User: How can an antibody grip a site that mixes greasy side chains with polar and charged ones, when burying a polar group without a partner costs energy? The target is a DUF1653 domain-containing protein from Arcobacteraceae, and the binder is an Fv.

Target sequence: MKEKNLKLYHEYTHYKNLMTYIPINYCKIQKDDIWIDAVIYEADDKSLYVRSTQEFIEKFNLKK

Starting Fv: VH: EVQLVESGGGLVQPGGSLRLSCAASGFTVSDYLIHWVRKAPGKGLEWVARILLDGGSIRYADSVKGRFTISADTSKNTAYLQMNSLRAEDTAVYYCSRGNKQFPGIFAYWGQGTLVTVSS VL: DIQMTQSPSSLSASVGDRVTITCRASQDIDFFLAWYQEKPGKAPKLLIYSADSLESGVPSRFSGSRSGTDFTLTISSLQPEDFATYYCQQYLGFLPTFGQGTKVEIK

Predicted structure:
């Protein structure tokens, strides 16, 4: 299955807690000496989080 | 060619209102994060507001929250900054700017600016 | 908010000099830092993004570097057209912030 394009600065809803998050920037994170694609995203309280791009797409839905 | 042209600046009294326009060409305004940045006399650059119309996200600097409203009109390919309850410290040259697709949060393209003077 | 502190506030230099301007972030911002040039009466111009990547059309005498939360803009051989004010800007989060600016004056 092709990975969907992530839309930076668009609002997304987390599948479980239903809170709103905004992806801001792409980055790389290192796991087991392998660099993987990741995304930096922001919560309403201005906290920043990072997870792999694949995981973000799986667990967050574009908000209408 | 990407171009941004600001207009609507002028002299206004404290407490007054003014609407700035940012006419865009070479791209569709609703597809990009559009910013307003200002430079007051003798001061540095200050980010004011940003909008991504298609994404529904809007943010303001604390100094202008509740007084300024950013918007965009796709039919005119133009972004706006409605400035209400103006204060002397809002005196500045106002620029609109656009990032690029890879880095929407930088200021890759700039207009020429429009001067707003808030004075009695 | 992420604060950006630039130094120096101003400097004077001669044509041909190597000029260095620094910017410190109040927290880790990774590589999400840009540099801009502003000349009197003109809109700012993007010089550097991602801390050290040169924007297209910008002369190669401009370069950027990062050491932790300290960022440096270097002009290797100052030219008369480089008289300007320079700003750093972080874009890690949604709310961008600028440094206060560094004015470069040509002797």
């Amino acid at each position: 299955m092709k990975e969907k394009n992530l839309k930076l600065y668009h609002e997304y809803t987390h599948y479980k807690n239903l809170m709103t998050y905004i992806p801001i920037n792409y980055c790389k994170i290192q796991k087991d000496d392998i660099w993987i694609d990741a995304v930096i995203y922001e919560a309403d309280d201005k906290s920043l989080y990072v997870r792999s791009t694949q995981e973000f797409i799986e667990k967050f839905n574009l908000k209408k | 060619e990407v171009q941004l042209v600001e207009s609507g600046g002028g002299l206004v009294q404290p407490g007054g209102s003014l609407r700035l326009s940012c006419a865009a060409s070479g791209f569709t305004v609703s597809d990009y994060l559009i910013h307003w940045v200002r430079k007051a006399p003798g001061k540095g650059l200050e980010w004011v507001a940003r909008i991504l119309l298609d994404g529904g996200s809007i943010r303001y600097a604390d100094s202008v929250k509740g007084r300024f409203t950013i918007s965009a009109d796709t039919s005119k390919n133009t972004a706006y900054l409605q400035m209400n309850s103006l204060r002397a410290e809002d005196t500045a040259v106002y620029y609109c700017s656009r990032g690029n697709k890879q880095f929407p949060g930088i200021f890759a393209y700039w207009g020429q600016g429009t001067l707003v003077t808030v004075s009695s | 908010d992420i604060q950006m502190t630039q130094s120096p506030s101003s400097l004077s230099a001669s044509v041909g000099d190597r000029v260095t301007i620094t910017c410190r972030a109040s927290q880790d911002i990774d590589f999400f830092l840009a540099w801009y040039q502003e000349k009197p009466g003109k809109a700012p111009k993007l010089l550097i993004y991602s801390a050290d990547s040169l924007e297209s059309g910008v002369p190669s005498r401009f370069s950027g570097s990062r050491s932790g939360t300290d960022f440096t803009l270097t002009i290797s051989s100052l030219q008369p057209e480089d008289f300007a004010t320079y700003y750093c800007q972080q874009y890690l989060g949604f709310l961008p912030t600028f440094g206060q600016g560094t004015k470069v004056e040509i002797k």

Model: It needs close nonpolar contact and well-placed hydrogen bonds. All structures and outcomes here are model predictions, so experiments could disagree. Numbering is sequential along each chain; binder residues carry VH or VL, and the rest are the target's. The best design so far is the incumbent.

User: VH Asp54, in CDR-H2, grazes His10. Does D54Y tighten or loosen the modelled complex?

Model: It loosens it. Tyrosine also only skims His10, so contacts don't explain the loss.

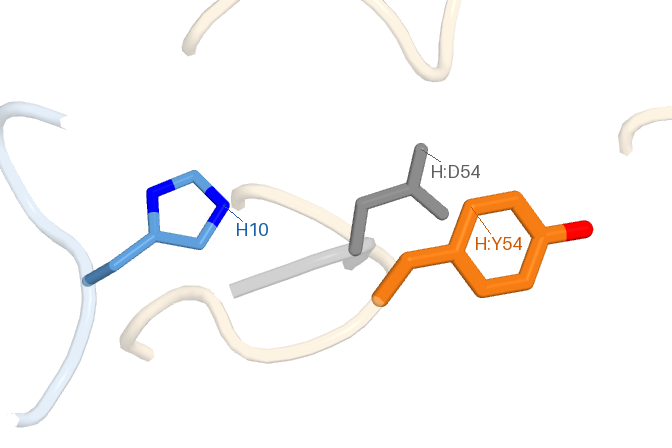
VH D54Y near His10, with the old side chain gray, the new one orange and target residues blue. In every panel, a dashed line is a polar contact in that particular model; the text goes by what most predictions agree on, which may be fewer bonds.

User: VH Ser57 hydrogen-bonds to Tyr9's backbone. VL Phe94, in CDR-L3, rests against Tyr9, Ile22 and Ile24, its backbone bonding to Glu42. Is VH S57L + VL F94V deleterious?

Model: No, it is predicted to be neutral, and the incumbent stays. Valine gives up Tyr9 and adds side-chain contact with Glu42, while leucine covers Tyr9 and Ile22, perhaps compensating.

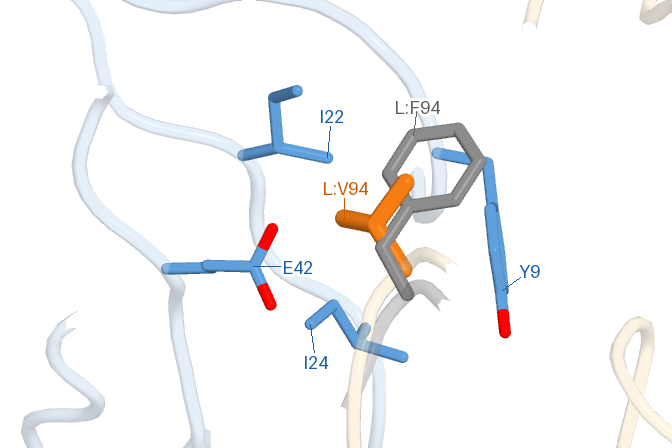
VL F94V with Tyr9, Ile22, Ile24 and Glu42.

User: VH Gly105, in CDR-H3, brushes Tyr9, the partner of VH Ser57. Does VH S57A + G105Y leave affinity intact?

Model: No, predicted affinity drops sharply, with no reliable binding arrangement. Losing the serine hydroxyl or crowding the glycine's position could be responsible.

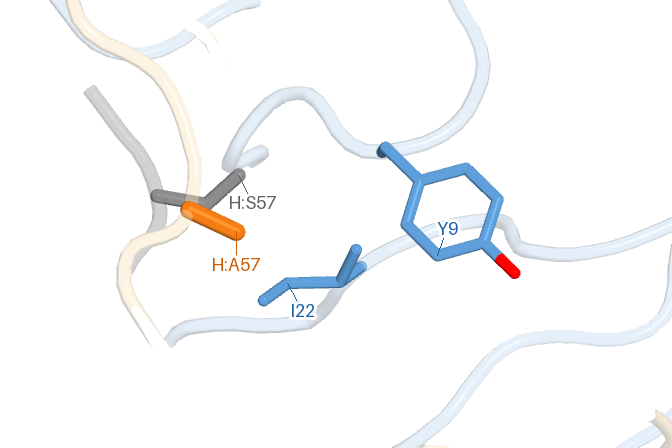
VH S57A, overlaid on the earlier design's pose, with Tyr9 and Ile22.

User: VH Pro104 lies against Leu8 and Tyr9. Does P104N tighten or loosen the complex?

Model: The modelled complex loosens. Asparagine keeps Tyr9 but loses Leu8. Proline's rigid, nonpolar ring probably suits this patch better than a polar amide.

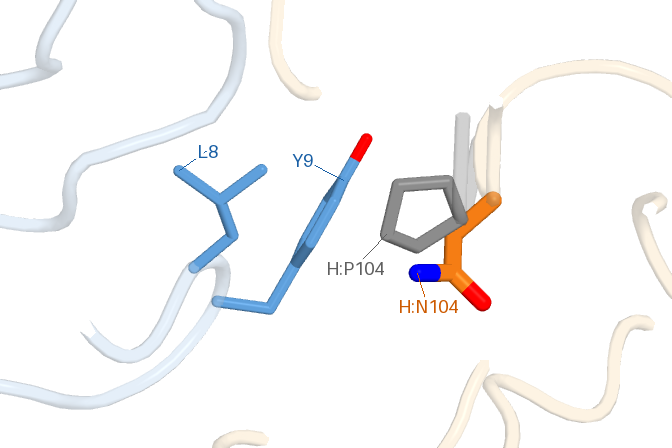
VH P104N with Leu8 and Tyr9.

User: VL Leu95 touches Lys46, and VH Asp54 skims His10. Is VH D54H + VL L95Y deleterious?

Model: No, predicted binding is about the same, so neither is adopted. Both new residues keep their predecessors' contacts, suggesting some tolerance at these positions.

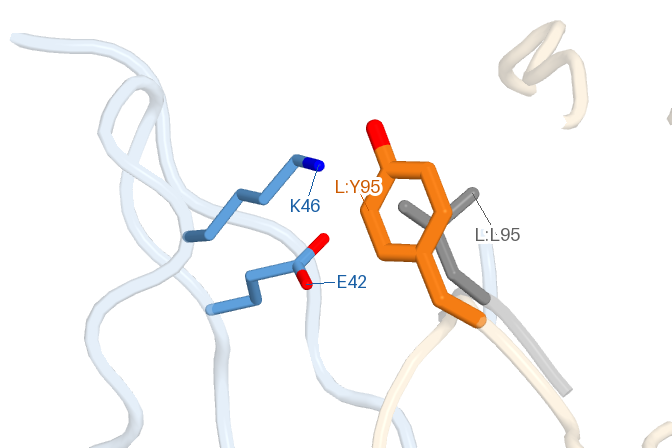
VL L95Y with Glu42 and Lys46.

User: VL Leu92 meets Leu48, and its backbone bonds to Asn25. Does L92K leave affinity intact?

Model: No, computed affinity falls. Lysine keeps the bond but trades Leu48 for Ile40, and VL Leu95 loses Lys46. A charge probably sits poorly between these hydrophobic residues.

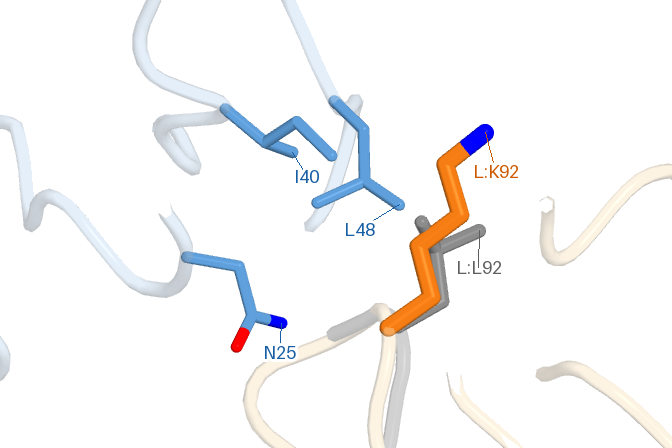
VL L92K with Asn25, Ile40 and Leu48.

User: VH Gln102 just reaches Leu8, and VL Leu92 still meets Leu48 and Asn25. Does VH Q102E + VL L92I tighten or loosen the complex?

Model: It tightens the modelled complex and becomes the incumbent. Isoleucine spans Ile40 and Leu48 and keeps the Asn25 bond, while glutamate stays marginal. Better hydrophobic coverage is plausible, though neither change is isolated.

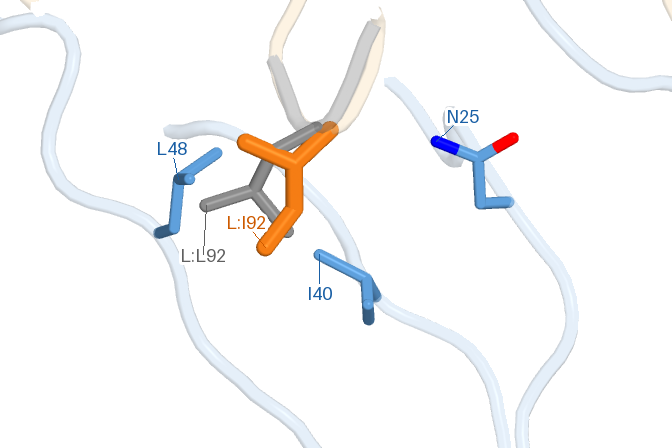
VL L92I with Asn25, Ile40 and Leu48.

User: VH Leu53 has no lasting target contact, and VH Asp54 only grazes His10. Is VH L53F + D54K deleterious?

Model: Yes, severely so in the prediction, which finds no dependable complex. Such sparse contacts offer no explanation, though added bulk or reversed charge might disturb CDR-H2.

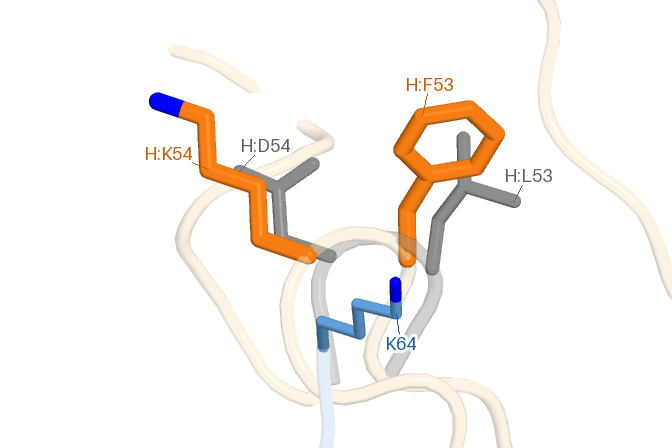
VH L53F + D54K with the target's Lys64.

User: VH Leu52 sits against Tyr9 and His10; VL Ile92 touches Ile40 and Leu48 and bonds to Asn25. Does VH L52I + VL I92L leave affinity intact?

Model: No, predicted affinity drops. Both positions keep all their partners, so the cause may be finer fit, since these isomers branch differently.

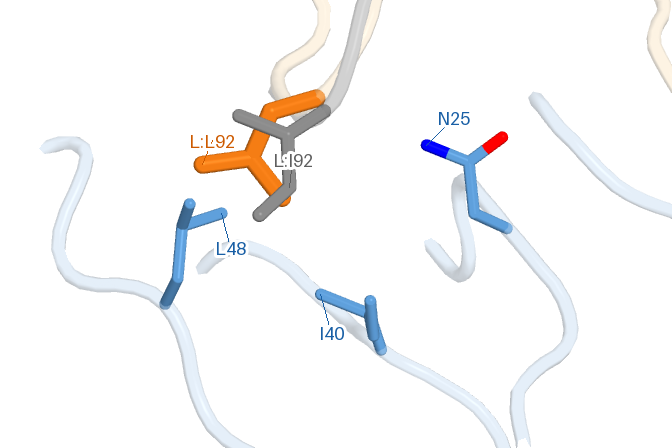
VL I92L with Asn25, Ile40 and Leu48.

User: VL Tyr91 bonds to Asn25 through its backbone. Does Y91G tighten or loosen the complex?

Model: The modelled complex loosens greatly, and its geometry becomes uncertain. Glycine could in principle make the same bond, so the ring probably supports the loop that presents it.

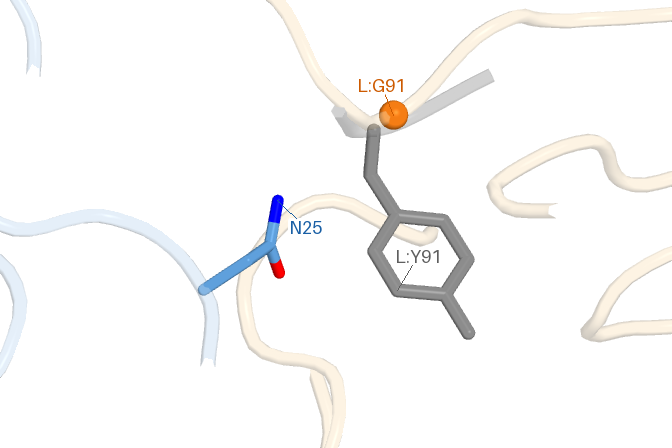
VL Y91G with Asn25.

User: VL Phe32, in CDR-L1, covers Asn25 and Ile40, while VH Asp54 brushes His10. Is VH D54Y + VL F32M deleterious?

Model: Yes, predicted binding is far weaker, with no trustworthy structure. VH D54Y already hurt alone; swapping a flat ring for flexible methionine may add to the damage.

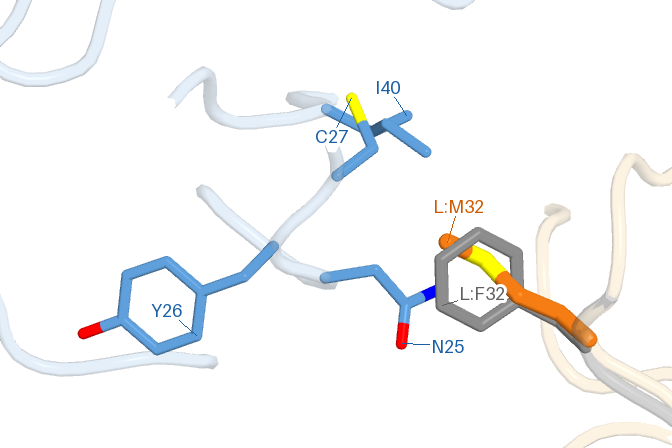
VL F32M with Asn25, Tyr26, Cys27 and Ile40.

User: VH Asp54 and VH Gly105 lightly touch His10 and Tyr9, respectively. Does VH D54L + G105A leave affinity intact?

Model: No, computed affinity plunges, and the Fv has no convincing placement. Both variants replacing this glycine fare badly, hinting at tight space or a special backbone shape, but each carries another change.

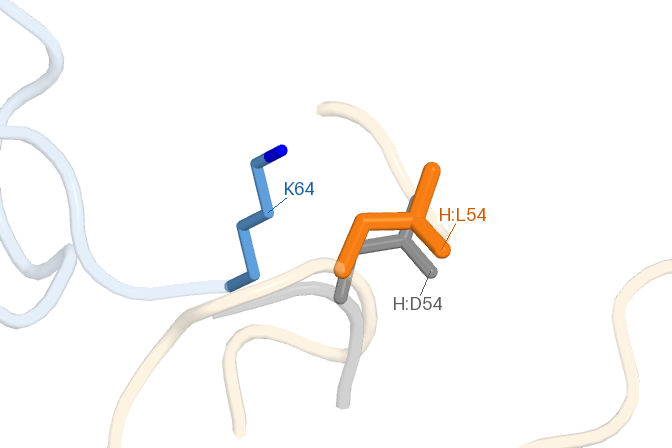
VH D54L with the target's Lys64.

User: VL Gly93 skims Tyr9, Ile24, Glu42 and Leu48. VL Phe94 contacts Tyr9, Ile22 and Ile24 and bonds to Glu42. Does VL G93A + F94L tighten or loosen the complex?

Model: It tightens the modelled complex, giving a new incumbent. Alanine settles against Leu48, and leucine keeps the ring's partners while also nestling against Glu42. VL Ile92 loses its Asn25 bond, and VH Ser57 now bonds to Tyr9 backbone to backbone. Together the pair probably fits the strands more snugly.

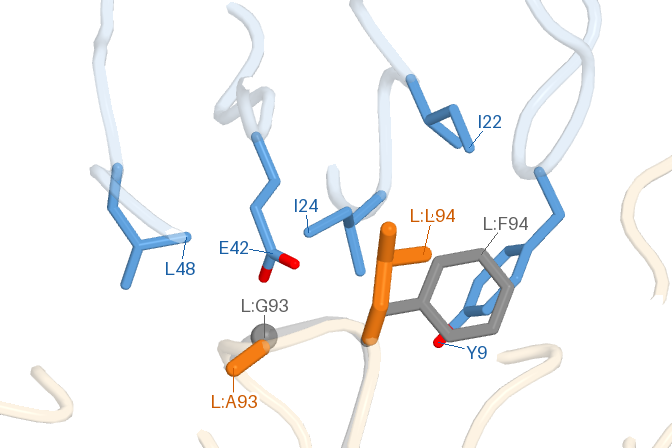
VL G93A + F94L with Tyr9, Ile22, Ile24, Glu42 and Leu48.

User: VH Arg50 leans on Tyr9, and VH Pro104 on Leu8 and Tyr9. Is VH R50N + P104D deleterious?

Model: Yes, heavily, and the predicted complex is unreliable. Placing a charge beside Leu8 is a likely cost, consistent with VH P104N, but the lost arginine may matter too.

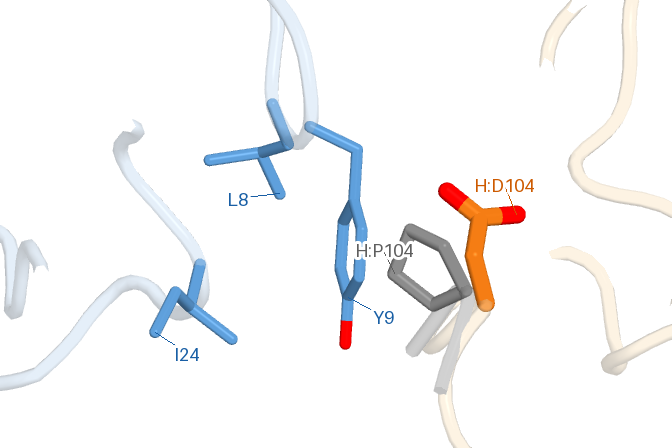
VH P104D, overlaid on the earlier design's pose, with Leu8, Tyr9 and Ile24.

User: VH Leu33, in CDR-H1, presses on Tyr9, while VH Asp54 grazes His10. Does VH L33I + D54Q leave affinity intact?

Model: No, predicted affinity falls steeply, leaving no credible arrangement. Branching nearer the backbone may spoil the fit around Tyr9, although glutamine could share the blame.

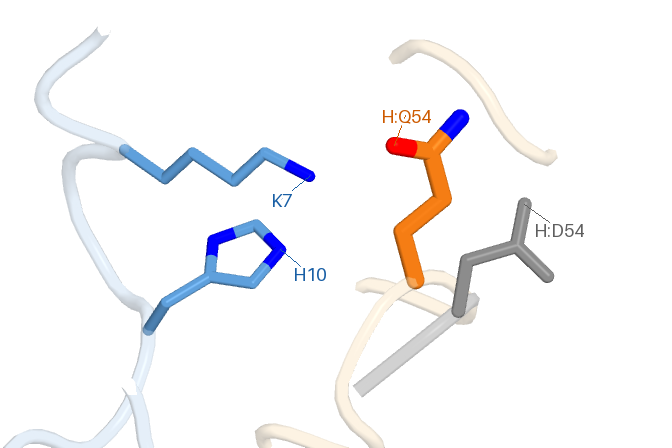
VH D54Q, overlaid on the earlier design's pose, with Lys7 and His10.

User: VL Ile92 contacts Ile40 and Leu48; VL Leu94 contacts Tyr9, Ile22, Ile24 and Glu42. Does VL I92K + L94F tighten or loosen the complex?

Model: It loosens the modelled complex greatly. Lysine keeps both partners and restores the Asn25 bond, but phenylalanine retains only its backbone bond at Glu42, and VH Ser57 loses its Tyr9 bond. Charge amid hydrophobic residues again seems costly, and the ring may fit less well.

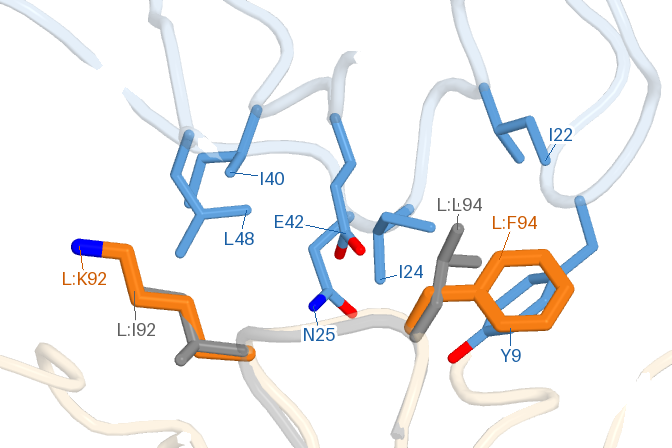
VL I92K + L94F with Tyr9, Ile22, Ile24, Asn25, Ile40, Glu42 and Leu48.

User: VH Arg50, in CDR-H2, rests against Tyr9. Is R50H deleterious?

Model: No, it is predicted to be advantageous and is kept. Histidine stays against Tyr9, and VH Ser57 closes in on that residue, though VL Leu94 loses side-chain contact with Glu42. A compact, mostly neutral ring may suit tyrosine's surroundings better than long, charged arginine.

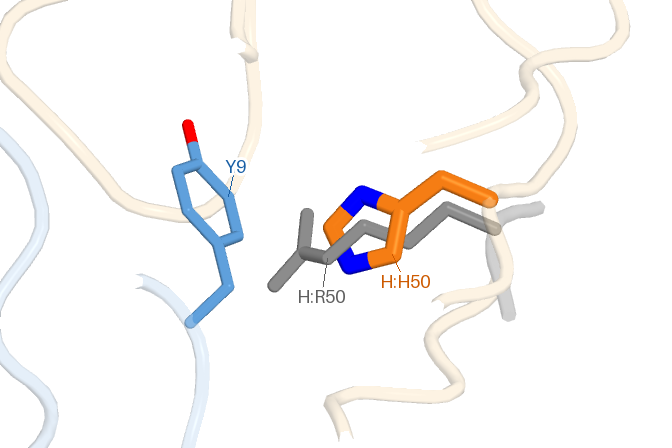
VH R50H with Tyr9.

User: Which design is best overall?

Model: This last incumbent, which carries VH R50H + Q102E and VL L92I + G93A + F94L. Its predicted binding is far better than the start's, and its modelled interface is confident.

Final Fv: VH: EVQLVESGGGLVQPGGSLRLSCAASGFTVSDYLIHWVRKAPGKGLEWVAHILLDGGSIRYADSVKGRFTISADTSKNTAYLQMNSLRAEDTAVYYCSRGNKEFPGIFAYWGQGTLVTVSS VL: DIQMTQSPSSLSASVGDRVTITCRASQDIDFFLAWYQEKPGKAPKLLIYSADSLESGVPSRFSGSRSGTDFTLTISSLQPEDFATYYCQQYIALLPTFGQGTKVEIK

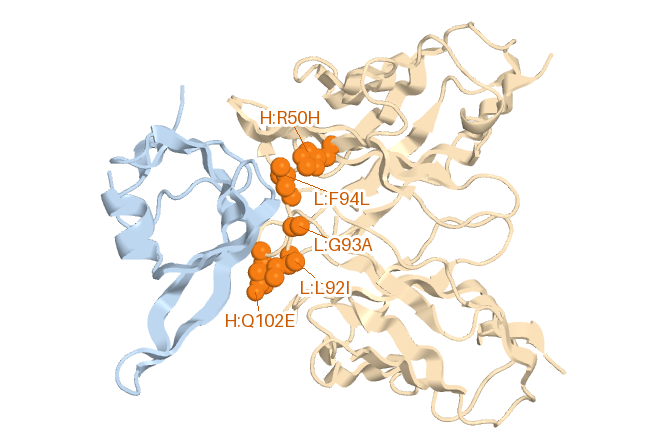
The final complex, with the target pale blue, the binder pale orange and side chains that differ from the start as orange spheres.

User: What does this target want from a binder?

Model: The predictions favor enclosing Tyr9 with VH Leu33, His50, Leu52, Ser57 and Pro104 and VL Leu94, with the rigid proline also covering Leu8. On the strands they favor aliphatic side chains, with VL Ile92 over Ile40 and Leu48 and VL Leu94 over Ile22 and Ile24, alongside small VL Ala93. Aromatic rings suit VL Phe32 and VL Tyr91 near Asn25.

Backbone hydrogen bonds reach Tyr9, His10, Asn25 and Glu42. Salt bridges join VH Arg59 to Glu11 and VL Asp1 to Lys46, though no variant tests their worth.

The predictions disfavor lysine at VL 92, polar replacements for VH Pro104 and stripping the ring from VL Tyr91. Less certainly, since the evidence comes mostly from paired changes, they favor leaving VH Asp54 and VH Gly105 alone and avoiding isoleucine at VH 33 and VH 52.